A surface that offers exposed backbone, hydrophobic side chains and charges close together asks a binder to handle several kinds of chemistry at once. The site on the YqaJ viral recombinase domain-containing protein from Chryseobacterium posed this problem for a nanobody. All structures and effects on binding described here were a prediction model's best guesses, not measurements.

Target sequence: MLPTYSPTLEETEVFQALDFEGLDNLQEVKTDAQIKREKWEKSRLGIFSGSEIIKLCGYETKSELPDGAYTYISEKVYEIVFGEKYKGDIFESEDILRGRKYELQAVAAVEKETNISFSFTGENQKFFKRGGFGSTPDGLSKMYSLETKCPNFVNHNNFKRMKKGEDLKKIEKKYWLQVQSEMYCTKRDKAIFASFYVNEKTGYTDLFWIIVNKCEKTQEFIQERVNMANIEKRKQVRTYKKPVIID

Starting nanobody: QVQLVESGGGLVQAGGSLRLSCAASGRSSSSYNIGWFRQAQGKEREFVATIHGELGLTYYTNSVKGRFTISRDDATNTVYLQMNSLKPEDTAIYYCAANENEGSRRLRGPSAADYWGQGTQVTVSS

Here is the predicted structure of the unmutated complex.
Amino acid sequence: MLPTYSPTLEETEVFQALDFEGLDNLQEVKTDAQIKREKWEKSRLGIFSGSEIIKLCGYETKSELPDGAYTYISEKVYEIVFGEKYKGDIFESEDILRGRKYELQAVAAVEKETNISFSFTGENQKFFKRGGFGSTPDGLSKMYSLETKCPNFVNHNNFKRMKKGEDLKKIEKKYWLQVQSEMYCTKRDKAIFASFYVNEKTGYTDLFWIIVNKCEKTQEFIQERVNMANIEKRKQVRTYKKPVIID
Amino acid sequence: QVQLVESGGGLVQAGGSLRLSCAASGRSSSSYNIGWFRQAQGKEREFVATIHGELGLTYYTNSVKGRFTISRDDATNTVYLQMNSLKPEDTAIYYCAANENEGSRRLRGPSAADYWGQGTQVTVSS
């Protein structure tokens, strides 16, 4: 699609005063946020991510990839072969939409309560690659990676039952794996997992957070599944065309 | 499990100072929120001060802010309560308490405590 830029009336008047080189530059104007988002999305193409790593993991006692892993692998194969993000059926739960809306507020709430300042937040998010996959934490400090969730009340209240970080594995295995992946990819020994509840009707908010320690056994398990998945990914890419090497 | 042993109580004149110690054994004091509660004769046990195990964040009840300081020495596994400008109303049995919390749960009320020390008497004469 040709440029998504839509000049305002004021920009149109400036356009009439510019030469053709100035005209071309105006047609491709992107906000800083759009540039940062595109860079982040490009850096992730064809690479497994910590937020979805549960798709590779299944039960620890099995020696093979779960059946659901092959769908996820196929999505990454598409991204390598065609150079763009795979877009399946577009459905986003209320939890996902709420997370997008309140993520920065959740980060600020953690910063206020812990007195820790986090980098790589919001628009400045960064995809950290290590060991054949990557992770995008919601923030990073000297000592901690940060992962925030903005769940409904029932899920928030369930997270608040945690007494120690290891309880996250029993409460929500997906988030346990994500947080462990984030610590691995960022080379941090500790993470903060935070649940930030917002009642949009009343404006009530509640923050729960807990420190999660690195678990080497879990990280080794993730690495084993990532290695298996990358072997299969590379095999499948070869069946479509000569690959451009993407690591 | 942690064991908590208080020391440093005694008799002091108004305006004076005392330092209470709470020695933690069994596990590192940085693995717990550790705090101080007090109970005056005829009153309920009340929160005084707490220090977060991992982050070292401190919180005080209003009546002691600016006079009392909670601190931790990780090398000796000991939490201190430095009490300055003591008043007769500070007279109480002082208890060290702890809970196992690596997160946002705070040790700010007796029901939040999992472990208690034996108590040490502080008496402030007028």

Residues were numbered sequentially along each chain, without an antibody numbering scheme. The nanobody's CDR2 and CDR3 loops met the target around the strand carrying W209 and I211. Each round was compared with the reference, the best design up to that point.

## Round 1: position 104

The first swap was S to F at position 104 in CDR3. The serine lay against target W209 and hydrogen-bonded to its backbone. The variant came out far behind in the prediction and had no reliable pose. A phenyl ring probably could not fit where the two backbones ran so close.

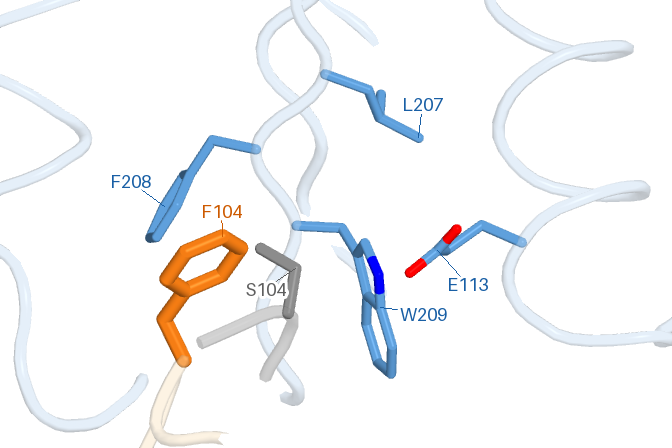
S to F at position 104, with the old side chain gray, the new one orange, and target E113, L207, F208 and W209 blue. Here and below, any dashes link polar atoms that lie close in one sampled model; a bond that most other predictions lack is treated as absent in the text.

## Round 2: position 52

H to R at position 52 replaced a CDR2 histidine that rested on target W209. This was a predicted loss. The model could not place the variant confidently; perhaps the long, charged arginine matched the tryptophan less well than a compact ring.

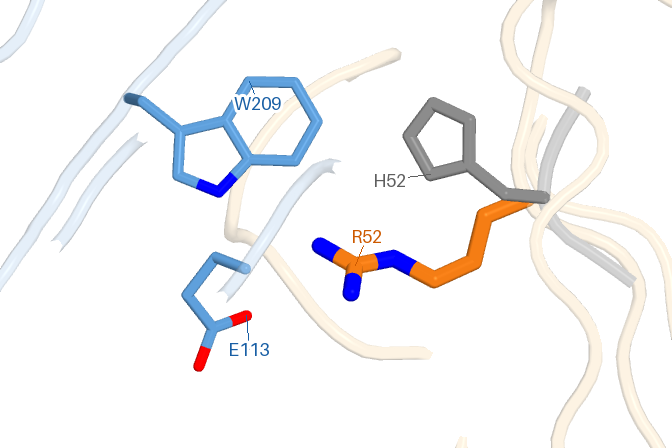
H to R at position 52, beside target E113 and W209.

## Round 3: positions 55 and 101

L to E at position 55 came with N to K at position 101. The leucine touched target T114, Y144, W209 and I211, while the asparagine grazed target K163. The pair was predicted to bind far worse, and no dependable pose emerged. Burying a carboxylate in a hydrophobic patch could have been costly, as could bringing two lysines together.

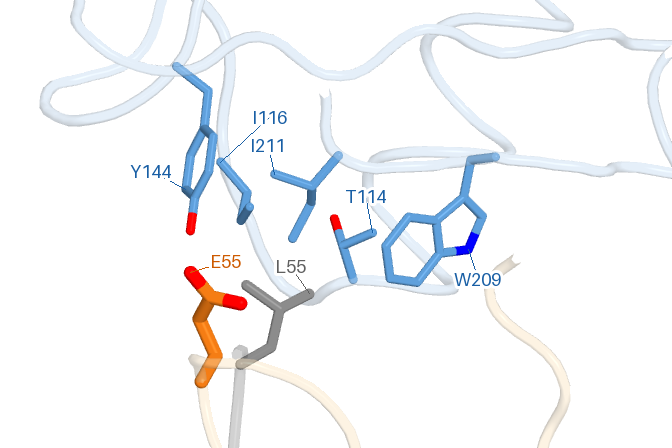
L to E at position 55, laid onto the reference pose near target T114, I116, Y144, W209 and I211.

## Round 4: positions 54 and 104

This round combined E to M at position 54 with S to Y at position 104. The glutamate made a salt bridge with target K190, hydrogen-bonded to Y144 and touched I211; the serine paired with target W209. A large predicted loss followed, with no clear placement. Lost polar bonds and crowding at the strand were both plausible causes.

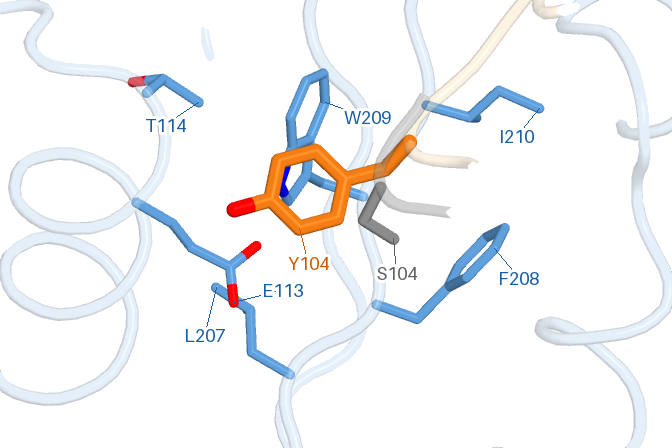
S to Y at position 104, laid onto the reference pose near target E113, T114 and L207 through I210.

## Round 5: position 104

S to D at position 104 exchanged the serine on target W209 for a small acid. The design fell far behind in the prediction and lacked a convincing pose. Since aspartate fared poorly along with phenylalanine, the position seemed to need a side chain both small and uncharged, possibly the hydroxyl itself.

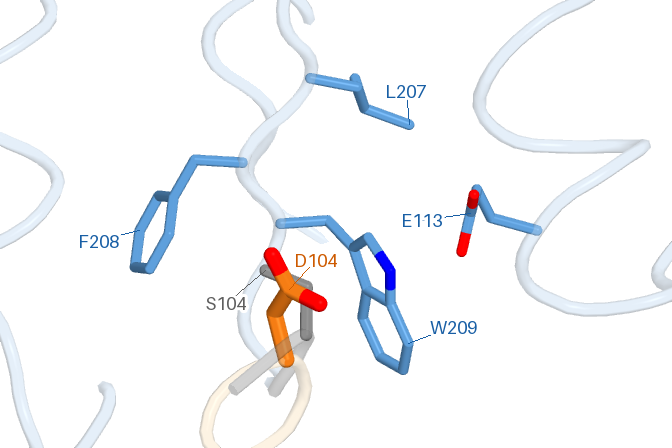
S to D at position 104, with target E113, L207, F208 and W209.

## Round 6: position 112

A to D at position 112 altered a CDR3 residue with no lasting target contact. The variant came out ahead in the prediction and became the reference. The aspartate made no consistent contact either, so the contacts did not explain the gain.

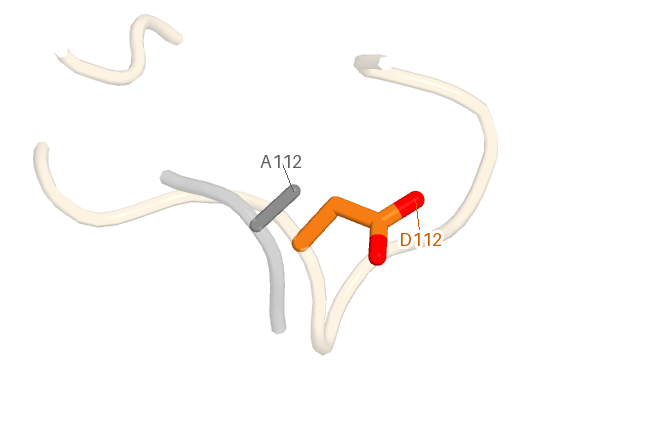
A to D at position 112, with no target residue near enough to draw.

## Round 7: position 55

L to M at position 55 replaced the leucine, which now touched target T114, Y144 and W209. The predicted loss was large. Methionine kept those neighbours and also reached target I116, I192 and I211. However, binder E54 lost its hydrogen bond to Y144 and its contact with I211, and binder E102 lost its bond to the target G165 backbone. The longer side chain may have gained its contacts by displacing more useful ones.

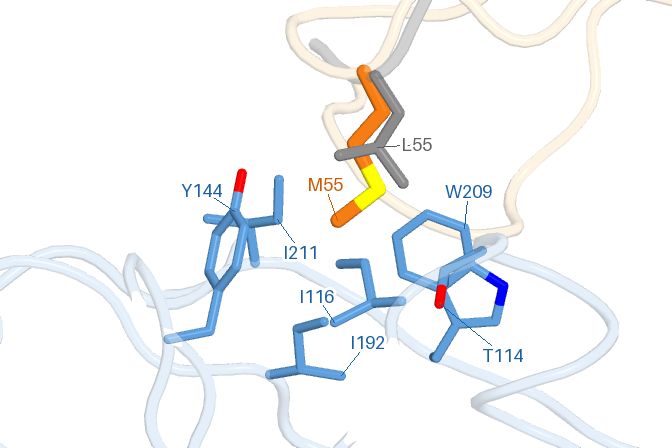
L to M at position 55, among target T114, I116, Y144, I192, W209 and I211.

## Round 8: positions 102 and 106

E to P at position 102 accompanied R to Q at position 106. The glutamate touched target K164, hydrogen-bonded to the backbones of G165 and I211, and sat near the like charge of E166. The arginine formed a salt bridge with target E113.

The prediction was essentially unchanged, and the reference stayed. Proline kept a backbone bond to I211 and leaned on that residue, while glutamine had no regular partner. Relief of repulsion may have offset the lost bonds, or neither mattered much.

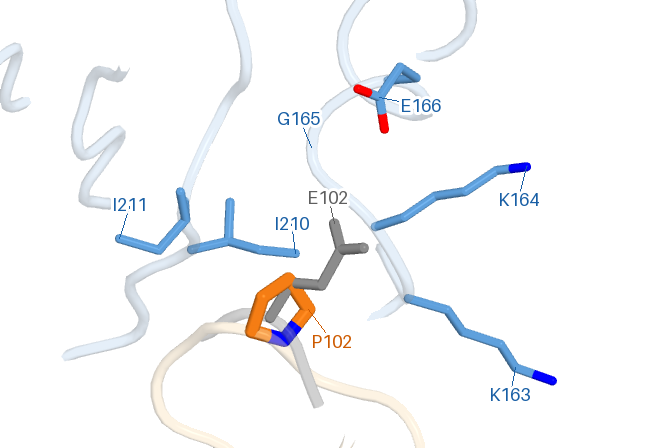
E to P at position 102, near target K163 through E166, I210 and I211.

## Round 9: position 52

H to Y at position 52 offered a different ring in place of the histidine on target W209. The variant was predicted to bind far worse, and its placement was uncertain. Together with the arginine result, this suggested little room for anything larger than histidine.

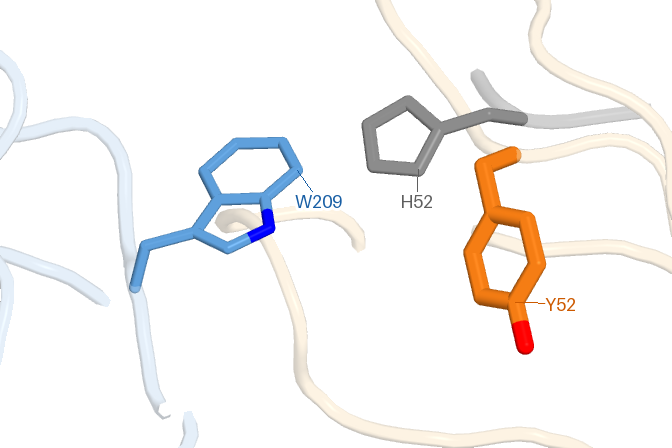
H to Y at position 52, beside target W209.

## Round 10: position 57

L to Y at position 57 changed a CDR2 leucine lying against target T114. The prediction put this design far behind, without a trustworthy pose. The longer, rigid tyrosine may have fitted poorly against the target's helix.

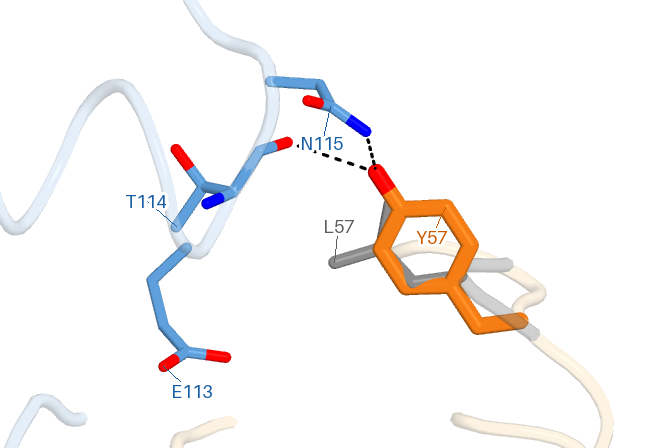
L to Y at position 57, with target E113, T114 and N115.

## Round 11: positions 55 and 106

L to M at position 55 was paired with R to D at position 106. The leucine touched target T114, Y144 and W209, and the arginine bridged to target E113. The result was a large predicted loss with no settled pose. Methionine alone had already done comparable harm, so any added repulsion between aspartate and E113 could not be judged.

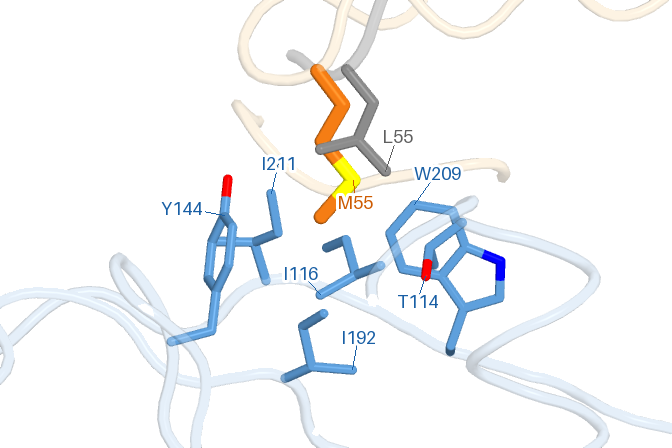
L to M at position 55, with target T114, I116, Y144, I192, W209 and I211.

## Round 12: positions 102 and 108

E to Q at position 102 came with R to T at position 108. The glutamate lay by target K164 and E166, bonded to the G165 and I211 backbones; the arginine had no stable target partner. The pair was predicted to bind better, and both swaps joined D112 in the reference.

Glutamine retained only the backbone bond to I211, and threonine made no steady contact. Binder E54 gained packing against target Y144, and binder L55 regained target I211. Removing a negative charge near E166 may have helped, although neither swap was tested alone and the proline variant had removed that charge without a net gain.

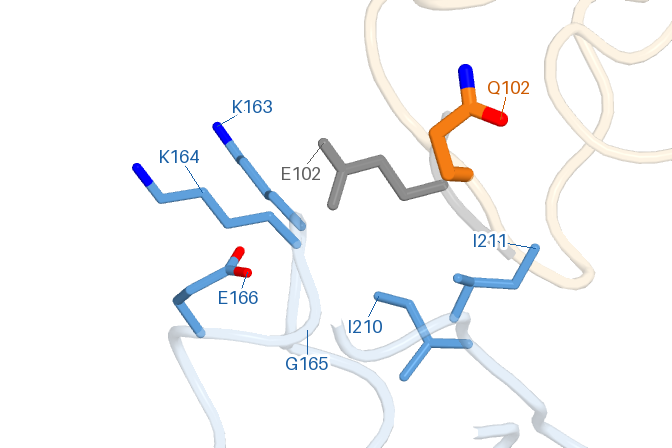
E to Q at position 102, near target K163 through E166, I210 and I211.

## Round 13: position 100

E to D at position 100 shortened an acid that only brushed target K163. The variant finished about level in the prediction and was not kept. Aspartate brushed K163 too, suggesting that so marginal a contact was insensitive to length.

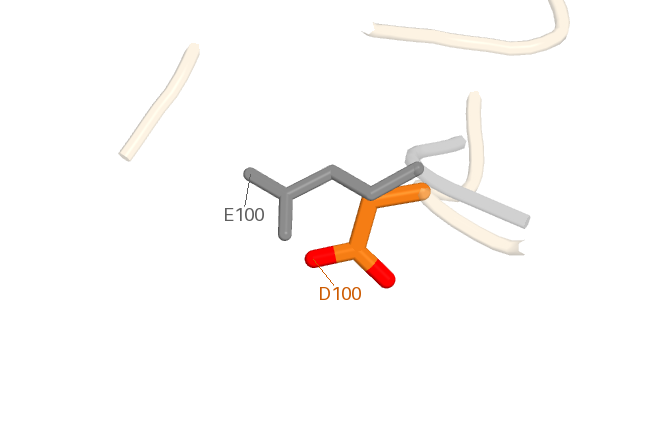
E to D at position 100, with no target residue close enough to show.

## Round 14: position 107

L to F at position 107 enlarged a CDR3 side chain that had no persistent target contact. This brought a predicted gain and was carried into the reference. Phenylalanine also found no steady partner, while binder Q102 gained packing against target I211 and binder L55 lost it. The loop may have shifted, but no direct contact accounted for the result.

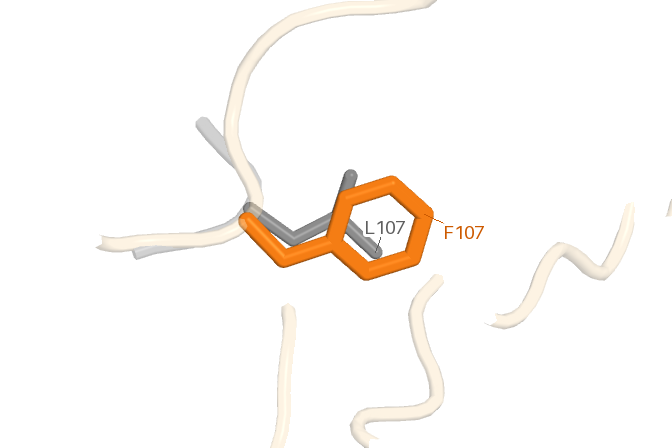
L to F at position 107, with no target residue within drawing range.

## Round 15: position 54

E to K at position 54 reversed the charge of the residue that bridged to target K190, hydrogen-bonded to Y144 and touched I211. It came out far behind in the prediction. Lysine still touched K190 and I211, but both polar bonds were gone. Trading attraction for repulsion at K190 was the likely cause.

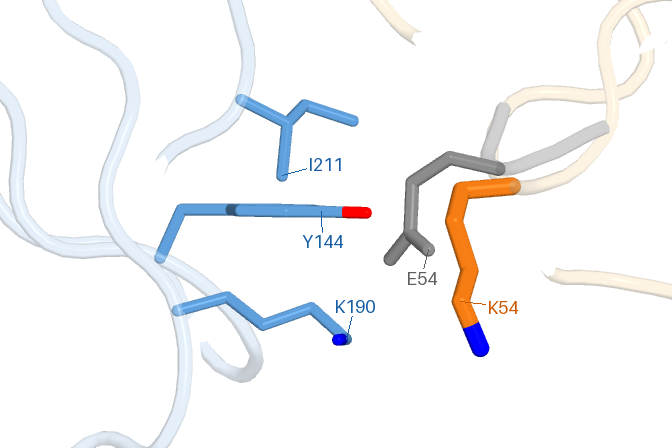
E to K at position 54, with target Y144, K190 and I211.

## Round 16: position 55

L to V at position 55 shortened the side chain spanning target T114, Y144 and W209. The variant was predicted to bind worse. Valine reached only W209, and binder L57 lost contact with T114. With methionine also behind, the patch appeared to favor leucine's particular shape.

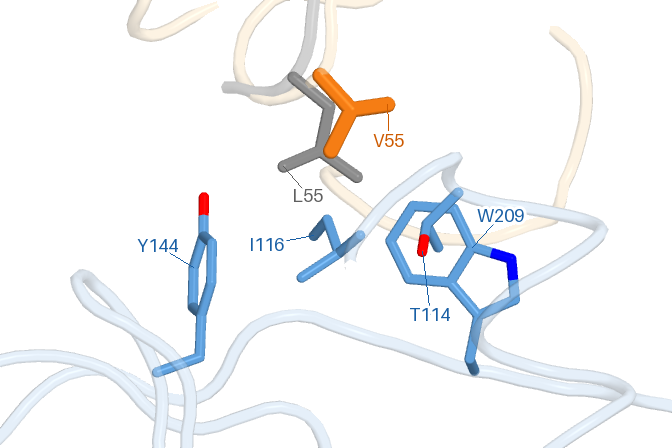
L to V at position 55, with target T114, I116, Y144 and W209.

## What the predictions favored

The best design came from round 14 and carried A to D at position 112, E to Q at position 102, R to T at position 108 and L to F at position 107. It came out far ahead of the start in the prediction, with a moderately confident interface.

Final nanobody: QVQLVESGGGLVQAGGSLRLSCAASGRSSSSYNIGWFRQAQGKEREFVATIHGELGLTYYTNSVKGRFTISRDDATNTVYLQMNSLKPEDTAIYYCAANENQGSRRFTGPSDADYWGQGTQVTVSS

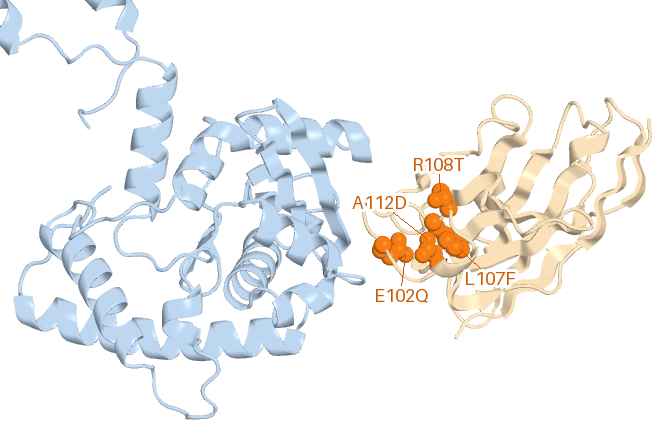
The final complex, with the target pale blue, the binder pale orange and the side chains that differ from the start as orange spheres.

In CDR2, the predictions favored a compact H52 on target W209, an acidic E54 facing target K190 and Y144, L55 across the hydrophobic patch, and L57 on target T114. In CDR3, they favored backbone pairing with the target strand, through a small, neutral S104 at W209 and through position 102 at I211, where a neutral side chain was at least acceptable.

They disfavored larger residues at binder positions 52 and 57, a positive charge at 54, departures from leucine at 55, and bulk or an acid at 104. The predicted gains came from preserving this core while varying position 102 and CDR3 side chains with no steady hold on the target.